Designing an antibody Fv against a HicB family antitoxin

The binder covers a surface of strands, helices and adjoining loops, where many acidic side chains lie among hydrophobic ones. This surface belongs to the target, a type II toxin-antitoxin system HicB family antitoxin from Negativicutes.

Target sequence: MEKMAYPVIFEKENDGYFVTVPDLNINTQGENLPEAIMMARDLISLYILDNEEEGKKIALPNTVKFELSKGAILSYVDIDMASYRKKYGSKTVKKNCTIPAWLNNKAEELNINFSKTLQEALMKKIS

Starting design: VH: EVQLQQSGAELVRPGALVKLSCKASGFTFTRYRMHWVKQRPEQGLELIGWIQARQDEKIYDPKFQDKASITADTSSNTAYLQLSSLTSEDTAVYYCARQNGYFKLYWGQGTTLTVSS VL: DIKMTQSPSSMSASLGESVTITCKASRDIYDYVSWYQQKPWKSPKTLIYYTDKLADGVPSRFSGSGSGQDYSLTISSLESDDTATYYCLQYLRVPPTFGSGTKLELK

Predicted complex (target, then binder):
Amino acid sequence: MEKMAYPVIFEKENDGYFVTVPDLNINTQGENLPEAIMMARDLISLYILDNEEEGKKIALPNTVKFELSKGAILSYVDIDMASYRKKYGSKTVKKNCTIPAWLNNKAEELNINFSKTLQEALMKKIS
Amino acid sequence: EVQLQQSGAELVRPGALVKLSCKASGFTFTRYRMHWVKQRPEQGLELIGWIQARQDEKIYDPKFQDKASITADTSSNTAYLQLSSLTSEDTAVYYCARQNGYFKLYWGQGTTLTVSS
Amino acid sequence: DIKMTQSPSSMSASLGESVTITCKASRDIYDYVSWYQQKPWKSPKTLIYYTDKLADGVPSRFSGSGSGQDYSLTISSLESDDTATYYCLQYLRVPPTFGSGTKLELK
């Protein structure tokens, strides 16, 4: 399982929080601390997912020194990419493929679910 | 109360340069991304880009990269959109918008720009 | 860029009916969709974010749904005040992109 924790800086303001993730150079905000933490977790997870899909390298958590403004909160936010991908992994994609005509005709005669059969075969091969 | 007050309508000649403004009040200006959106007559919405002034972050849609310049003045809580080399294609209403969280946008009232030969 | 194909481009419906507006993304956008309402001569207003979350002050007769590439806005129990143009937006990738809009008119 891919689990990581990124240092996150939460800067409190009169009406909310400004949120930065130094290792990734990304930011968000929240109206209160619980929301800011949730926004940070989602932001990091999406950033990783999006960059993985483009084949880009993702900076690992490696910042150890922080310049914090007065009253800023430093906390580590945990990321579980296996769980995050599982949420989106139930989504399906279309694949175009070809099979021999005799096989297609027999499968249709038997009412075989092509998508389910393909998924089961792939799962067996990757196990 | 959250408010975005945009500058008044502009009538300009082709080839000119214009600078539109969006003054923010009722919230911490530097906490949010400020977007600019173009809407030509009887057409849809096009995002031009945004600025996050605290992080010195500016992002443009590539088709506006050579047309638009987005800036901000944090001392006056004002975002700016500068458009150069104006043509009739730039005739539109321009909106500023504040981005909350998951693209919950709070919109200004819009500024009408007319480019007339 | 991610293209958002919105349909229909216009529609008419009667008071009290339910209507559905759809957007199809050119790729999976992982529920990063928002919906906006623009009434005649007004600025746009956010209705829905993250596929199905209502923005503050939006009546519950507006609802969003979808996953993957296919997303919908449903307006139940139509009221005359719902005459507007509706836009979807994907915000997974820069640049965020709008659908072309759906003009809703009440009969």

Residues are numbered sequentially along each chain, not by an antibody scheme. All structures and outcomes here come from computation, not experiment. Each round makes one substitution in the running best, initially the starting design, and is judged against it.

Round 1. Does serine in place of heavy-chain Tyr32 tend to improve or spoil predicted binding? Prediction: It tends to spoil it. In CDR-H1, the tyrosine rests against target Gln29. The serine variant cannot be placed reliably, but so short a side chain probably gives up that packing.

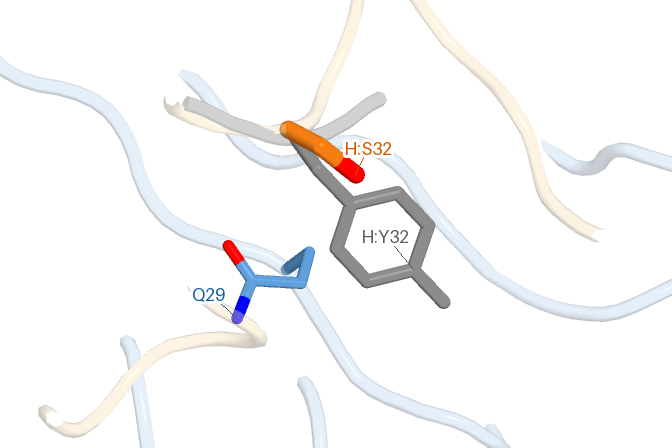
Serine (orange) in place of heavy-chain Tyr32 (gray), laid onto the earlier design's pose, with target Gln29 (blue). Each close-up shows one of several predicted models, with close polar atoms joined by dashes; some don't hold up in repeat predictions, and the text doesn't count them.

Round 2. How would you describe the impact of asparagine in place of heavy-chain Gln52 on modelled binding? Prediction: Negative, most likely. This CDR-H2 glutamine lies against target Phe18. Asparagine keeps the amide but is one carbon shorter and may not reach the ring, though its position is uncertain.

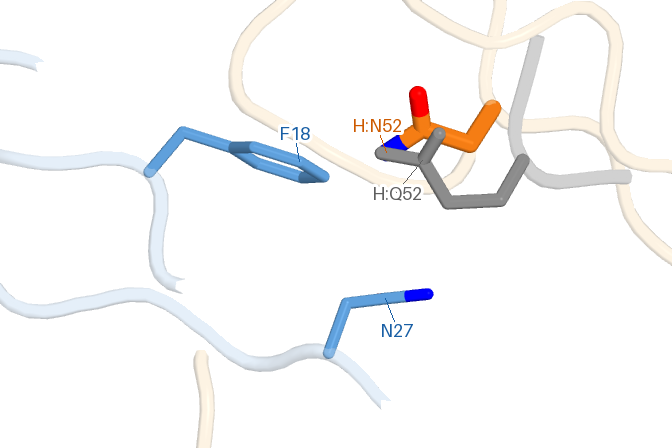
Asparagine in place of heavy-chain Gln52, with target Phe18 and Asn27.

Round 3. Does glutamate in place of heavy-chain Tyr32 push the expected affinity up or down? Prediction: Down. No dependable structure emerges. Since serine also loses, the likeliest shared cause is removal of the ring from target Gln29, and a negative charge may be an added burden on this acidic surface.

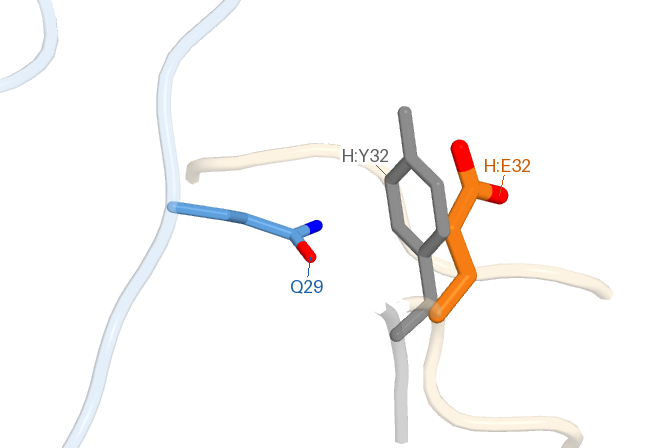
Glutamate in place of heavy-chain Tyr32, with target Gln29.

Round 4. Gain, loss or no change from lysine in place of heavy-chain Arg31? Prediction: Essentially no change. This CDR-H1 arginine forms salt bridges with target Glu13 and Asp15 and also lies against Gly16, Tyr17, Phe18 and Gln29. Lysine touches less of the target, keeping the Asp15 bridge and a hydrogen bond to its backbone but losing the Glu13 bridge. Other contacts come and go, perhaps balancing out. The running best keeps arginine.

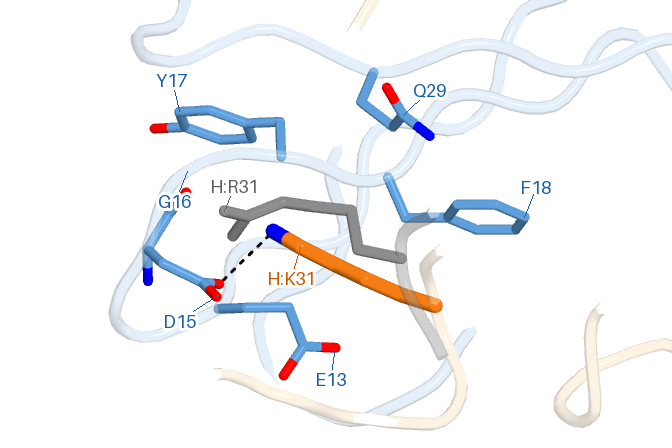
Lysine in place of heavy-chain Arg31, with target Glu13, Asp15 and Phe18.

Round 5. Is tyrosine in place of heavy-chain Arg31 expected to improve or spoil binding? Prediction: It tends to spoil it. Tyrosine cannot form arginine's salt bridges, and its rigid ring may fit poorly here. Without a trustworthy pose, the cause stays open.

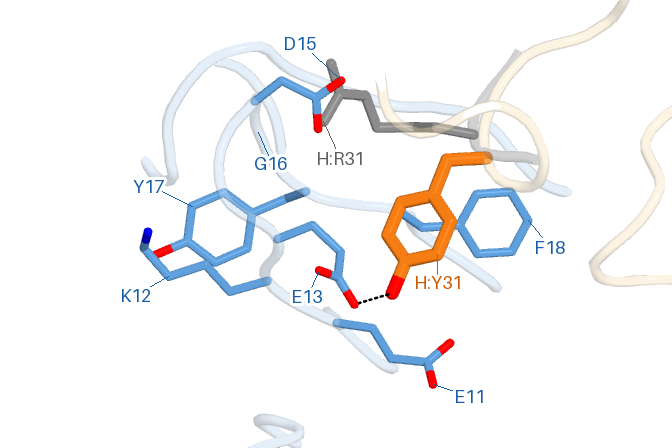
Tyrosine in place of heavy-chain Arg31, with target Glu11, Glu13, Asp15 and Phe18.

Round 6. What is the impact of leucine in place of heavy-chain Arg33 on computed binding? Prediction: Negative, most likely. This CDR-H1 arginine only grazes target Asn27, and the variant's placement is unresolved, so the contacts do not explain the loss.

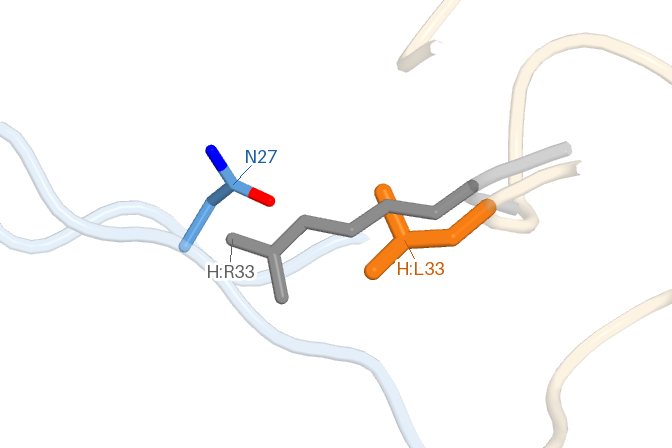
Leucine in place of heavy-chain Arg33, with target Asn27.

Round 7. Does isoleucine in place of light-chain Arg93 move predicted affinity up or down? Prediction: Down. From CDR-L3, the arginine makes salt bridges with target Asp50 and Glu54, a helical turn apart. The new contacts are uncertain, but a hydrocarbon side chain can pair with neither charge, which probably accounts for the drop.

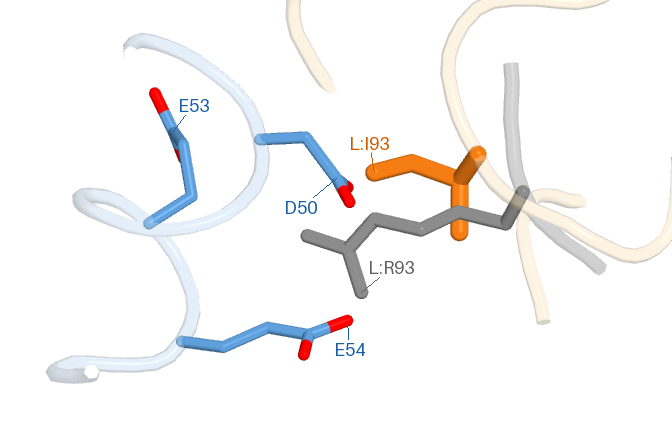
Isoleucine in place of light-chain Arg93, with target Asp50, Glu53 and Glu54.

Round 8. Gain, loss or no change from asparagine in place of heavy-chain Tyr102? Prediction: Loss. The CDR-H3 tyrosine sits against target Met39 and hydrogen-bonds to target Asp42. Asparagine is plausibly too small to do both, although the variant yields no firm pose to confirm this.

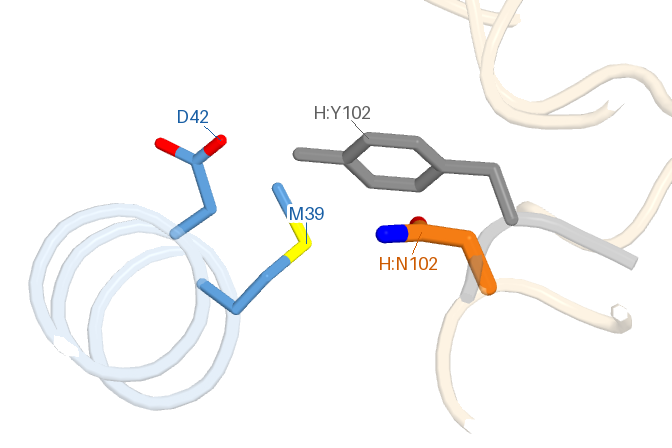
Asparagine in place of heavy-chain Tyr102, with target Met39 and Asp42.

Round 9. Does asparagine in place of heavy-chain Arg31 tend to improve or spoil modelled binding? Prediction: It seems to do neither. Arginine's salt bridges go, but asparagine hydrogen-bonds to target Glu13, touches target Phe18 and bonds through its backbone to target Gln29. Among other shifts, heavy-chain Arg98 picks up a salt bridge with target Asp15. A charge at heavy-chain position 31 thus appears dispensable. The starting design remains the running best.

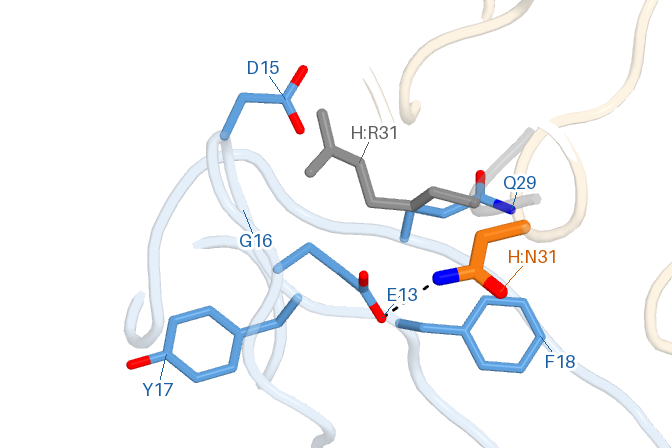
Asparagine in place of heavy-chain Arg31, with target Glu13, Asp15, Phe18 and Gln29.

Round 10. How would you describe the impact of valine in place of heavy-chain Arg31 on predicted binding? Prediction: Positive, most likely. Arginine's broad network shrinks to simple packing against target Glu13. New hydrogen bonds link the backbone of heavy-chain Thr28 to target Asp15, and heavy-chain Glu57 to target Asn27. Light-chain contacts with target Lys87 and Lys91 disappear, as they do with lysine and asparagine. A compact side chain may let its neighbours settle better, since valine's own contacts do not explain the gain. Valine joins the running best.

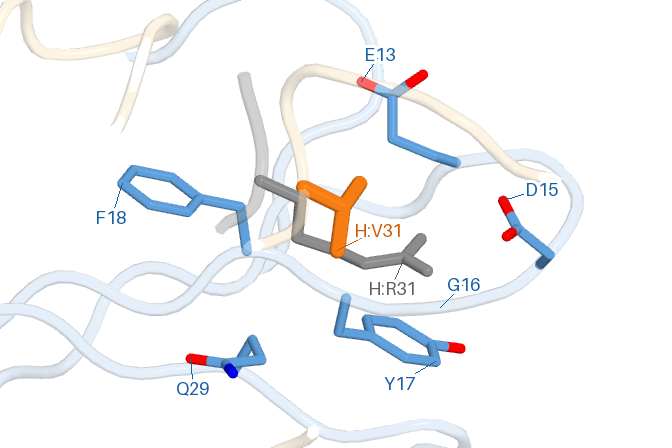
Valine in place of heavy-chain Arg31, with target Glu13, Asp15, Phe18 and Gln29.

Round 11. Does phenylalanine in place of heavy-chain Tyr102 push computed affinity up or down? Prediction: Down, by a wide margin. Only the hydroxyl is removed, yet the variant cannot be positioned with confidence. In the running best, the tyrosine simply leans on target Met39, without its earlier hydrogen bond to target Asp42, so its contacts do not account for so large a loss. Taken with round 8, this suggests that the position needs a polar tip held at the length of a ring.

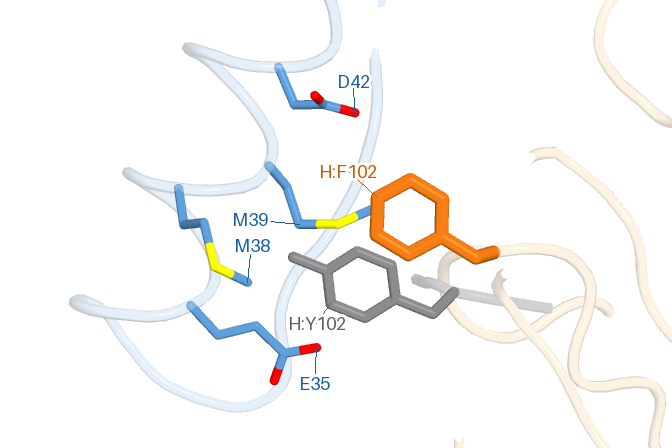
Phenylalanine in place of heavy-chain Tyr102, with target Glu35, Met38, Met39 and Asp42.

Round 12. Gain, loss or no change from histidine in place of light-chain Tyr32? Prediction: Gain. In the running best, this CDR-L1 tyrosine touches target Leu46 but lacks the hydrogen bond to target Asp42 seen at the start. Histidine keeps the packing and restores the bond, perhaps because its smaller ring positions a donor better. Histidine is carried forward alongside the valine.

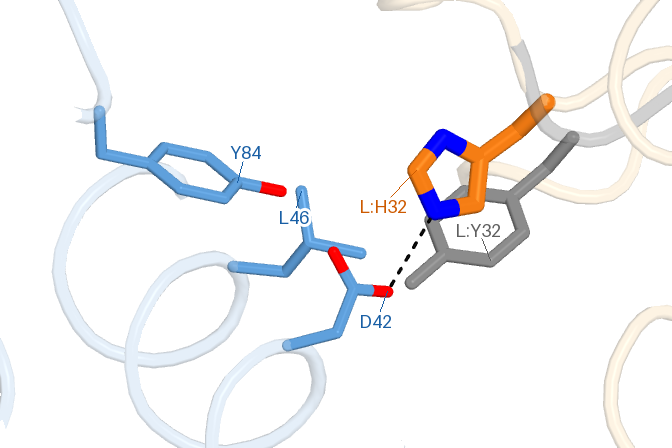
Histidine in place of light-chain Tyr32, with target Asp42, Leu46 and Tyr84.

Round 13. Does arginine in place of light-chain His32 tend to improve or spoil predicted binding? Prediction: It tends to improve it. The hydrogen bond to target Asp42 becomes a salt bridge, packing against target Leu46 persists, and a hydrogen bond to target Tyr84 appears. A long carbon stem with a positive tip seems well suited to an acid beside a hydrophobic patch. Elsewhere, heavy-chain Tyr102 regains its bond to target Asp42 and light-chain Asp28 bonds to target Ser90, while heavy-chain Arg33 and Arg98 lose links to the target's Asn27 backbone and Glu31, respectively. Arginine replaces histidine in the running best.

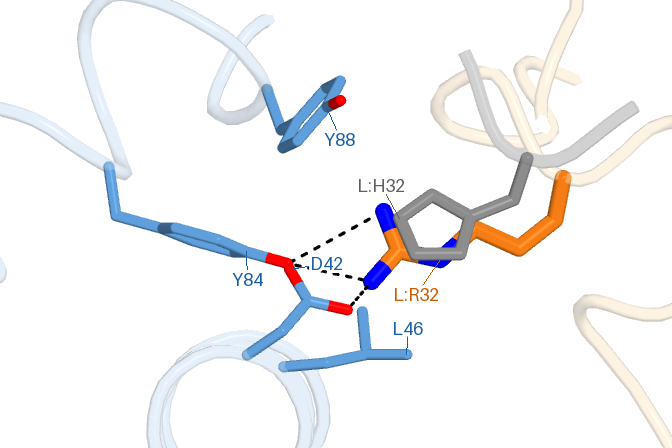
Arginine in place of light-chain His32, with target Asp42, Leu46, Tyr84 and Tyr88.

Round 14. What is the impact of valine in place of heavy-chain Arg54 on modelled binding? Prediction: Strongly negative, most likely. This CDR-H2 arginine forms salt bridges with target Glu11 and Glu13 and lies against target Phe18. Valine keeps only the Phe18 contact. New hydrogen bonds elsewhere, to target Asn14 and Asp42, apparently cannot make up for the lost charge pairing. The arginine stays.

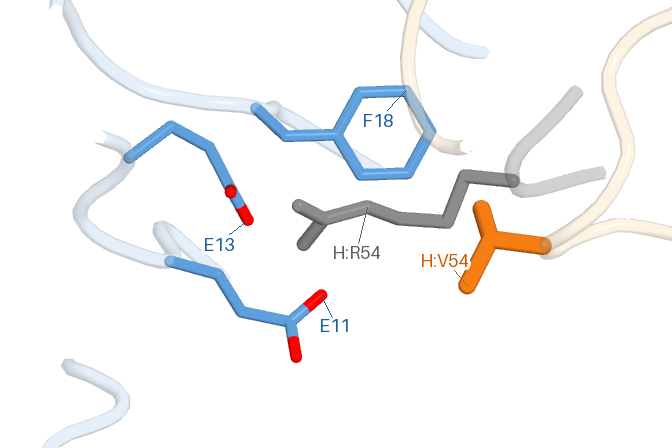
Valine in place of heavy-chain Arg54, with target Glu11, Glu13 and Phe18.

The best design overall comes from round 13, with valine in place of heavy-chain Arg31 and arginine in place of light-chain Tyr32. It is predicted to bind far better than the starting design, and its modelled interface carries moderate confidence.

Final design: VH: EVQLQQSGAELVRPGALVKLSCKASGFTFTVYRMHWVKQRPEQGLELIGWIQARQDEKIYDPKFQDKASITADTSSNTAYLQLSSLTSEDTAVYYCARQNGYFKLYWGQGTTLTVSS VL: DIKMTQSPSSMSASLGESVTITCKASRDIYDRVSWYQQKPWKSPKTLIYYTDKLADGVPSRFSGSGSGQDYSLTISSLESDDTATYYCLQYLRVPPTFGSGTKLELK

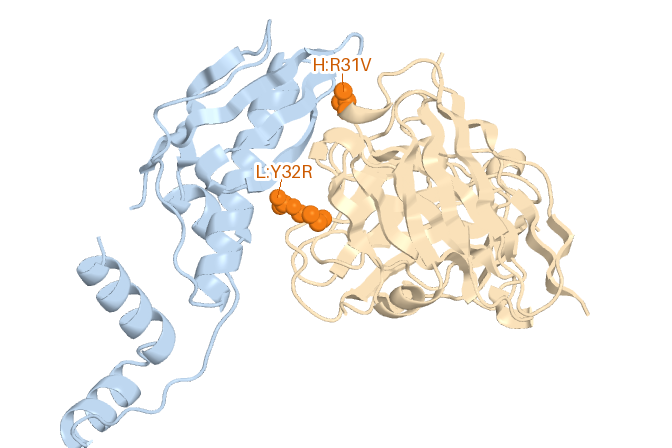
The final complex, with the target pale blue, the binder pale orange, and heavy-chain Val31 and light-chain Arg32 as orange spheres.

Against this target, the predictions favor positive charge at particular acidic sites: heavy-chain Arg54 at target Glu11 and Glu13, light-chain Arg32 at target Asp42, and light-chain Arg93 at target Asp50 and Glu54. Salt bridges are not always an advantage, however. At heavy-chain position 31, compact valine does best, arginine, lysine and asparagine are about equal, and tyrosine does worst.

For packing, the predictions favor heavy-chain Tyr32 against target Gln29, heavy-chain Gln52 against target Phe18, and heavy-chain Tyr102, hydroxyl included, at target Met39 and Asp42. They weigh against shortening these side chains, and against putting hydrophobic residues in place of heavy-chain Arg33, heavy-chain Arg54 or light-chain Arg93.